Q: The target is the HI0074 family nucleotidyltransferase substrate-binding subunit from an uncultured Acidaminococcus species: MKDLDNNRLEPLKTAFHQSLTCMQAALSMPLDEDGIVCDALFHRFRLTFDLSEKLLKAILDYEGIEAASPRSAIREAWKLHLITDAEKWLDMQQKRNLTAHTYNESTAREIYRLVKEEYYSLLEELDQRME

The starting design is an 88-residue minibinder: DELLDLLKELLEVFEENGDEDMARLAKKVIKAEKNDSEKMKIFIKFFKDFYSLEFYLANNDFGDYSEDFDSYSSRVISILKRIYKLLQ

Computed backbone of the complex, before any changes:
């Protein structure tokens, strides 16, 4: 019986959900001229995405599926119907990495739009499937 | 200015631990501090929730967190609690 592995998934699901909720709260706030809200959102987005990768990997490990890279983990998660749009998930990973580096205002504005209009809903779909 | 001193202490903890993203954000908050108490409350809440989640994950032994990270997150949470009390 793998009840212990299921018990380890619940705290991770909880952390992912809580991080997503904080991300949504940041998205509901107007952007400030100093970029504080945007920077806080990107920090939360990075954490939420990283938790989603840990969650997907934990599920794949529970199913006995080996994924040697983030790209292969996304593909295997898609095969299991845990996520619906592997191409957007790969794009999200690329944009997550961009938020961890120095970026200009136009890049920040584009990533903010993508988080708000596309990436949040991808993460929310995963969160709903973990219920 | 007790609030400013606490924010500088927090920045030092971020820099000491190589947390460049959080150090950059703390610098922005310090620069914008005057008459921005609502932004400060929002910042503190986001960070308190973030580091409380990190502490929760470490306590559940997910393998990605070390004893050094537990000490780091506890230091950050302690400072954030002091700032939160000051803002009440």
């Amino acid at each position: 019986m793998k009840d212990l592995d299921n018990n380890r998934l619940e705290p991770l699901k909880t952390a992912f959900h809580q991080s997503l909720t904080c991300m949504q709260a940041a998205l509901s706030m107007p952007l400030d001229e100093d970029g504080i809200v945007c920077d806080a959102l990107f920090h939360r987005f990075r954490l939420t995405f990283d938790l989603s990768e840990k969650l997907l990997k934990a599920i794949l490990d529970y199913e006995g599926i080996e994924a040697a890279s983030p790209r292969s983990a996304i593909r295997e998660a898609w095969k299991l119907h845990l996520i619906t749009d592997a191409e957007k998930w790969l794009d999200m990973q690329q944009k997550r990495n961009l938020t961890a580096h120095t970026y200009n205002e136009s890049t920040a504005r584009e990533i903010y739009r993508l988080v708000k209009e596309e990436y949040y809903s991808l993460l929310e779909e995963l969160d709903q499937r973990m219920e | 200015d007790e609030l400013l001193d606490l924010l500088k202490e927090l920045l030092e903890v971020f820099e000491e631990n190589g947390d460049e993203d959080m150090a950059r954000l703390a610098k922005k908050v310090i620069k914008a501090e005057k008459n921005d108490s609502e932004k400060m409350k929002i910042f503190i809440k986001f960070f308190k929730d973030f580091y409380s989640l990190e502490f929760y994950l470490a306590n559940n032994d997910f393998g990605d967190y070390s004893e050094d990270f537990d000490s780091y997150s506890s230091r950050v949470i302690s400072i954030l609690k002091r700032i939160y009390k000051l803002l009440q």

What is the site like?

A: It is mostly helical. The target offers nonpolar residues such as P11, A15, A26, M29, I36, A40 and L47, alongside H43, basic R8, R44 and R46, and acidic D32, D34 and D39. All structures and outcomes here are model predictions, not experimental results. Each candidate carries mutations in the binder and is compared with the reference, the best design so far.

Q: The starting design has no reliable pose, so V29, in its second helix, has no assignable contacts. What would you expect V29Y to do to binding strength?

A: Probably weaken it. The binder still cannot be placed with confidence, so contacts offer no explanation.

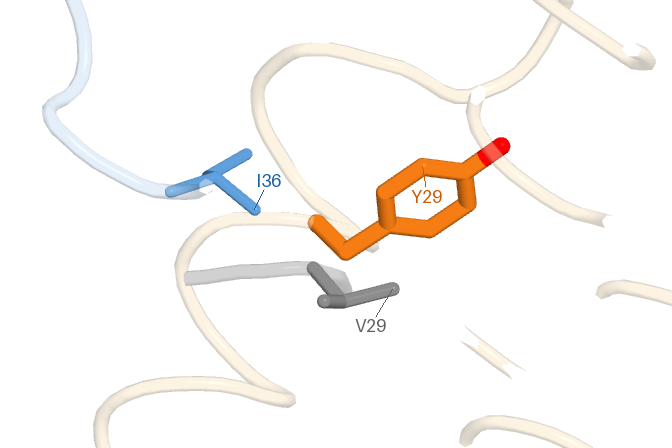
V29Y near target I36, with the old side chain gray, the new one orange and target residues blue. In every panel, a dashed line is a polar contact in that particular model; the description keeps to bonds found in a majority of the models.

Q: Does V29N, at the same position, sacrifice predicted binding strength?

A: Yes, the model expects a loss. Like the bulky tyrosine, the small polar asparagine leaves the pose unresolved.

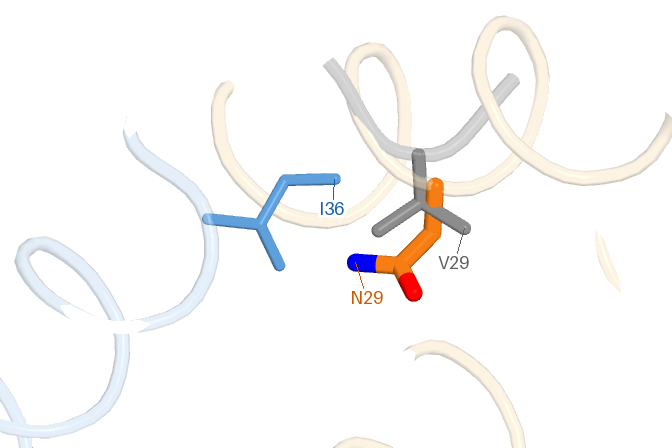
V29N near target I36.

Q: A32R+L57Y changes the second and third helices, again with no known contacts. Can it be regarded as beneficial for engaging the target?

A: No, it is predicted to be detrimental. No dependable pose emerges, and the effects of these larger side chains cannot be separated.

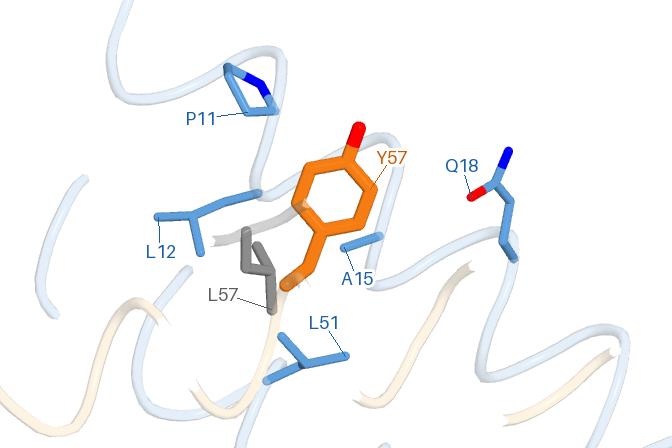
L57Y near target P11, L12, A15, Q18 and L51.

Q: V29A+Y56R involves the same helices, still unplaced. What would you expect it to do to binding?

A: Probably weaken it. The pose remains uncertain and the cause unclear. The starting design stays the reference.

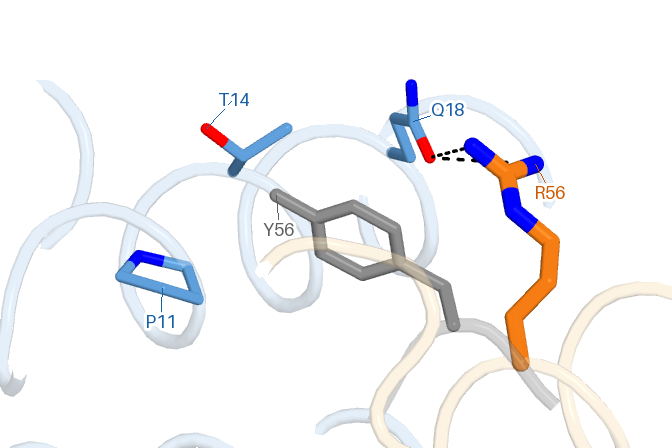
Y56R near target P11, T14 and Q18.

Q: I42, in the third helix, has no assignable partners either. Does I42F sacrifice predicted strength?

A: No, predicted strength improves greatly, and a confident pose appears. F42 rests against target A26, M29 and A40. Alanines leave room on a helical surface, and the broad ring probably fills it better than isoleucine, anchoring the binder. This becomes the reference.

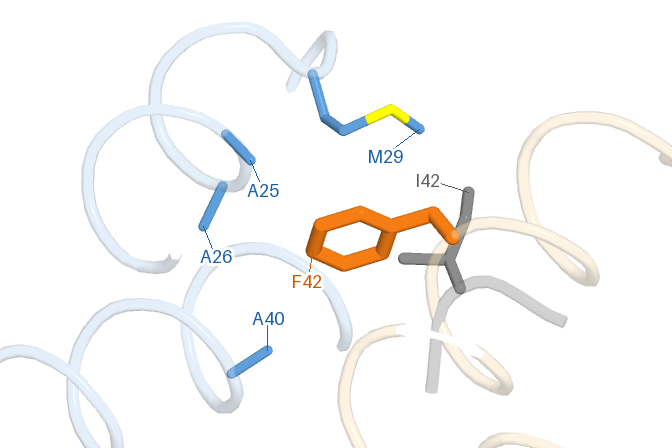
I42F near target A25, A26, M29 and A40.

Q: Binder K28 lies against target I36 and forms a salt bridge with D39, while binder L53 touches target A15, S19 and L47. Can K28I+L53K be regarded as beneficial?

A: No, it is predicted to be highly detrimental, and the confident pose disappears. One mutation removes a charge pair and the other brings a charge to a largely nonpolar patch. Either could be responsible.

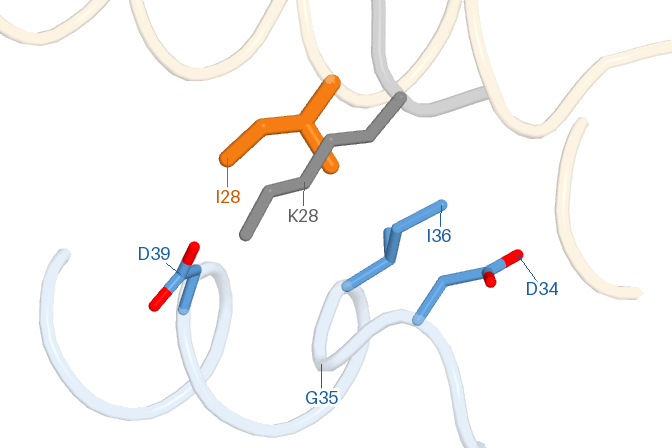
K28I near target D34, G35, I36 and D39.

Q: Binder K39, in the third helix, forms salt bridges with target D32 and D34. Binder F62, in a loop, sits on target P11 and L12. What would you expect of K39L+F62L?

A: Probably stronger binding. L39 gives up the salt bridges but touches target D32 and I36. L62 keeps the old partners and adds a backbone hydrogen bond to target K54, while binder F43 loses target V37. Better nonpolar fit may outweigh the lost charge pairs, though neither mutation can be credited alone. Both enter the reference.

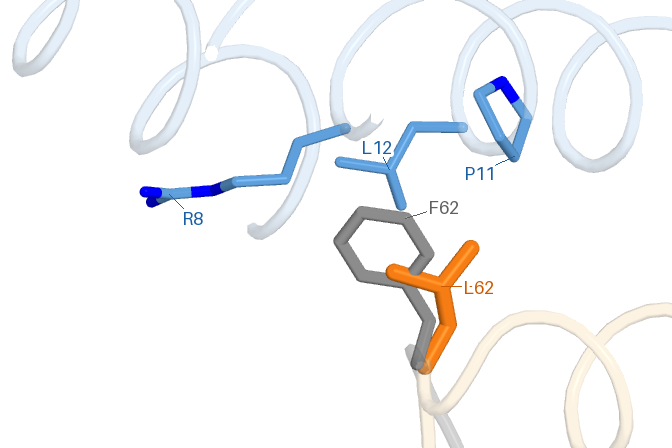
F62L near target R8, P11 and L12.

Q: In the third helix, F50 contacts target H43 and L47, and N60 contacts target P11. Does F50V+N60F sacrifice predicted strength?

A: Yes, the model expects it to fall. V50 touches target H43 and R44, and F60 touches target R8. Binder D61 gains a salt bridge with target K54, but binder Y56, L57 and L62 lose target T14, A15 and P11, respectively. Shrinking one side chain while enlarging another may unseat this end of the helix.

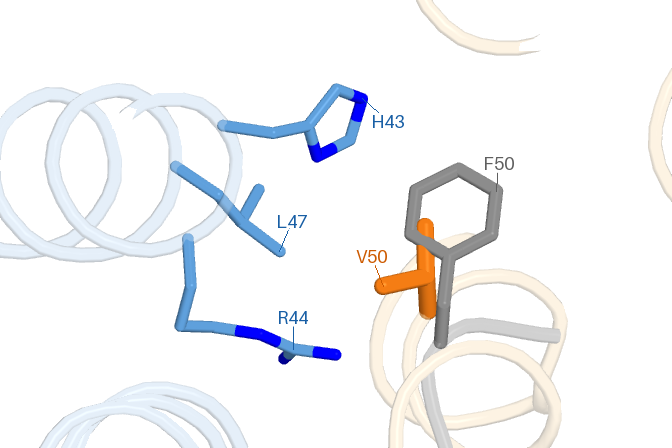
F50V near target H43, R44 and L47.

Q: Binder F42 spans target A26, M29 and A40. Can F42M be regarded as beneficial?

A: No, it is predicted to be detrimental. M42 reaches only target M29. Since isoleucine also fares worse here, being hydrophobic seems insufficient without the ring's breadth.

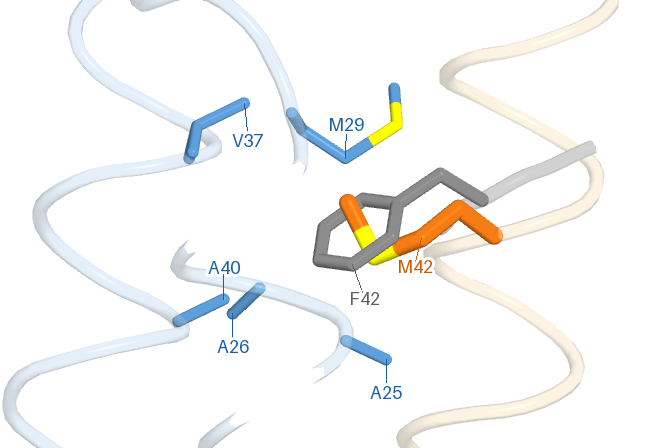
F42M near target A25, A26, M29, V37 and A40.

Q: Binder D1 has no lasting target contact, and L25, in the second helix, touches target I36 and D39. What would you expect D1S+L25I to do to binding?

A: Probably strengthen it. S1 also stays clear of the target, I25 keeps only target D39, and binder F43 regains target V37. A small adjustment in seating is plausible, but the contacts do not show which mutation helps. The reference takes both.

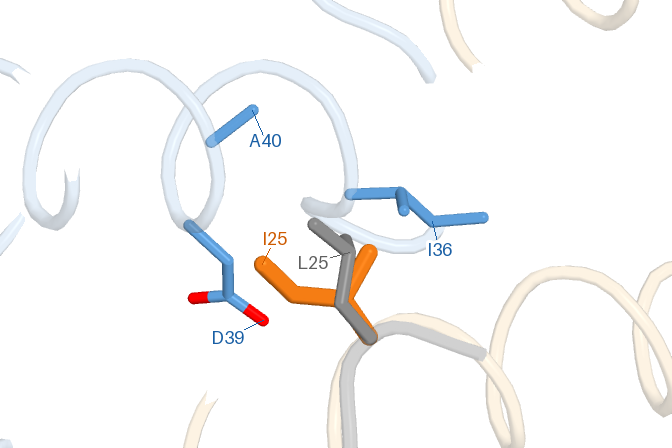
L25I near target I36, D39 and A40.

Q: M22, also in the second helix, leans on target H43. Does M22I sacrifice predicted strength?

A: No, predicted strength improves greatly. I22 keeps target H43, binder I25 joins it there, and binder K34 gains a salt bridge with target D32. Binder F43 loses target A40, and binder F50 loses target L47. The stiffer, branched side chain may settle the helix against the histidine. This is the new reference.

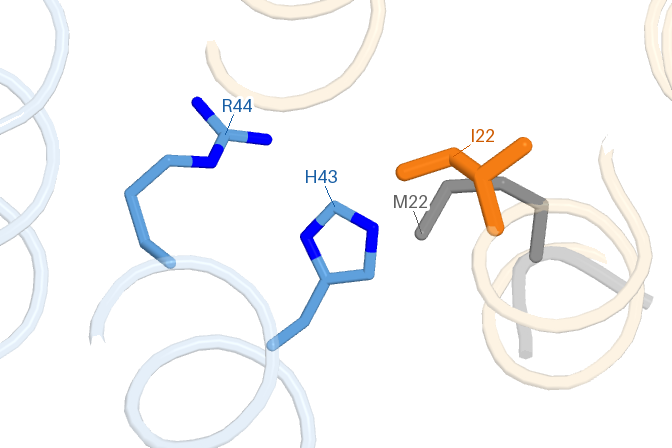
M22I near target H43 and R44.

Q: Binder L53 now sits against target A15 and L47. Can L53V be regarded as beneficial?

A: No, it is predicted to be highly detrimental. V53 touches target Q18 instead. Binder Y56 loses target A15, and even distant binder K34 loses target D32. Valine is probably too short for this patch and is less suited to a helix. Leucine's nonpolar reach would also be consistent with the earlier result involving L53K.

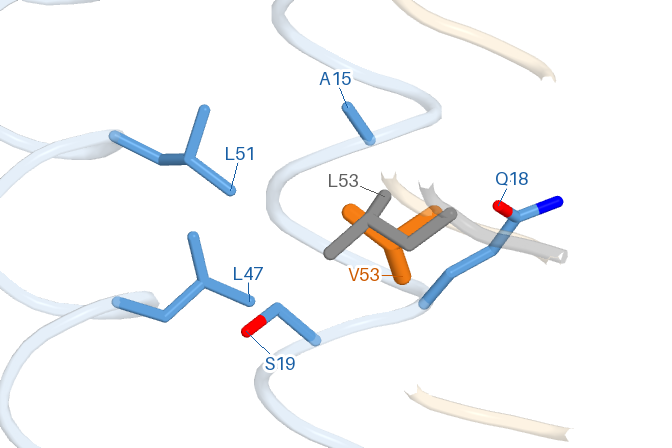
L53V near target A15, Q18, S19, L47 and L51.

Q: In the third helix, D49 touches target C22, while N60 touches target P11 and makes a backbone hydrogen bond with R8. What would you expect of D49N+N60H?

A: Probably weaker binding. N49 keeps target C22 and adds a hydrogen bond to R44. H60 keeps target P11, but both it and binder D61 lose their bonds to target R8, and binder K34 loses packing against target D32. Those losses may outweigh the new bond.

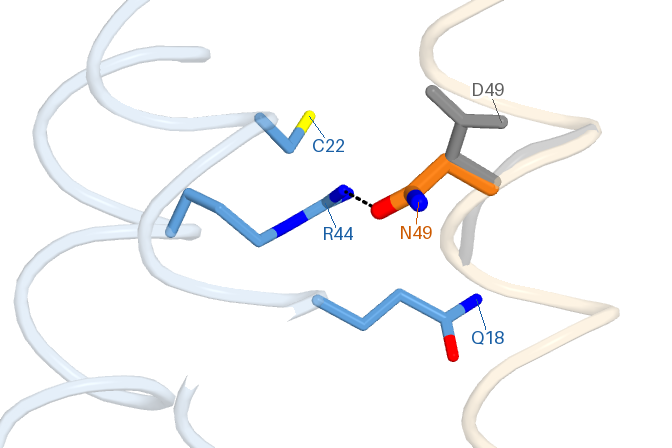
D49N near target Q18, C22 and R44.

Q: N17S+N60H makes that same change beside target R8 and P11, and replaces a first-helix residue with no persistent target contact. Does it sacrifice predicted strength?

A: Yes, the model again expects a loss. S17 makes no steady contact, H60 keeps target P11, and the same bonds to target R8 vanish. The repetition points to N60H, perhaps because a ring disturbs the local backbone, although it is never tried alone.

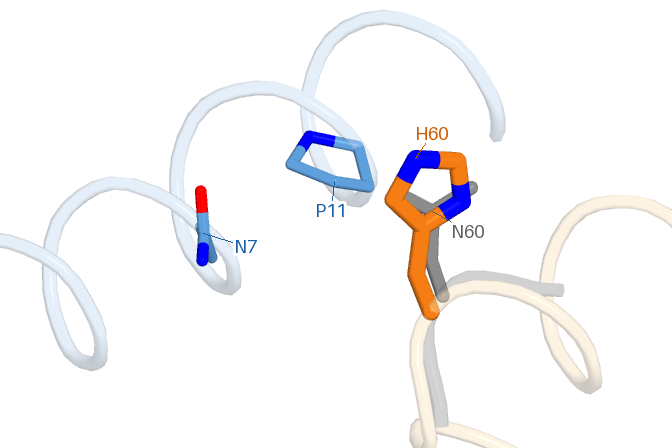
N60H near target N7 and P11.

Q: Binder F42 still covers target A26, M29 and A40. Can F42P be regarded as beneficial?

A: No, it is predicted to be highly detrimental. P42 retains only target M29. Binder R24, V29 and F43 pick up target D39, I36 and M29, respectively, but binder I22 loses target H43 and binder K34 loses target D32. Proline lacks the aromatic surface and probably distorts the helix too.

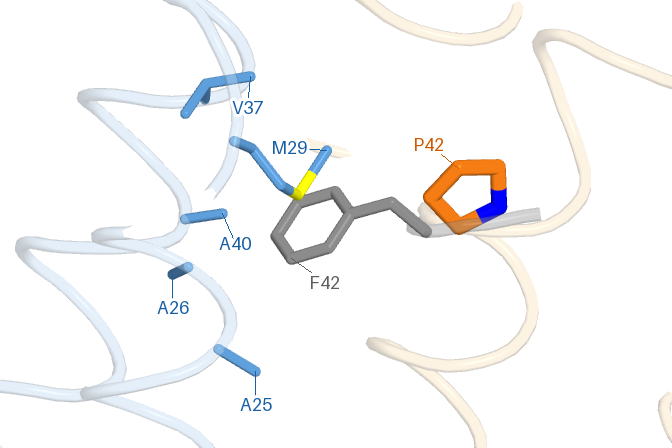
F42P near target A25, A26, M29, V37 and A40.

Q: Binder K34, in a loop, forms salt bridges with target D32 and D34. What would you expect K34S to do to binding, if anything?

A: Probably nothing much. S34 has no stable target contact, so those salt bridges appear dispensable, perhaps because water competes for the charges. The reference keeps K34.

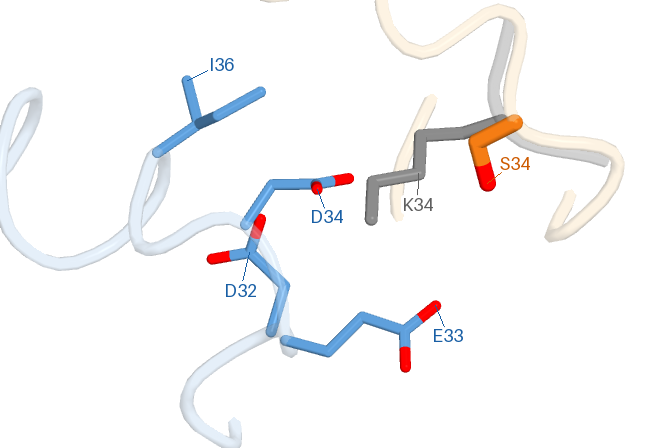
K34S near target D32, E33, D34 and I36.

Q: Which design is best overall?

A: The one carrying D1S+M22I+L25I+K39L+I42F+F62L, which has a confident interface and is predicted to bind far better than the start: SELLDLLKELLEVFEENGDEDIARIAKKVIKAEKNDSELMKFFIKFFKDFYSLEFYLANNDLGDYSEDFDSYSSRVISILKRIYKLLQ

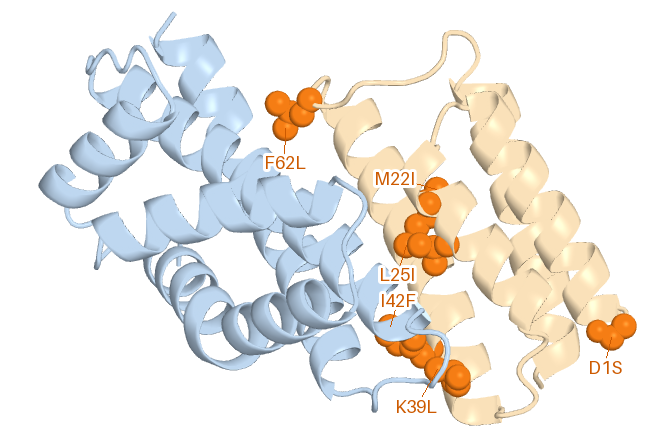
The final complex, with the target pale blue, the binder pale orange and side chains that differ from the start as orange spheres.

Q: What does this target want from a binder?

A: The predictions favor well-fitted nonpolar side chains along the binder's third helix, especially an aromatic ring at 42 over target A26, M29 and A40, and leucine at 53 against target A15 and L47. Binder F43, F46, F50, Y56, L57 and L62 extend that surface. From the second helix they favor branched I22 against target H43, with binder I25 alongside.

Among polar contacts, binder N60 and D61 hydrogen-bond to target R8, and binder D21 and K28 pair with target R46 and D39, though none is tested alone. Salt bridges to target D32 and D34 look optional.

The predictions argue against isoleucine, methionine or proline at binder position 42 and valine at 53. More tentatively, since the mutations come in pairs, they disfavor lysine at 53, removing the charge at 28, shrinking 50 and placing a ring at 60.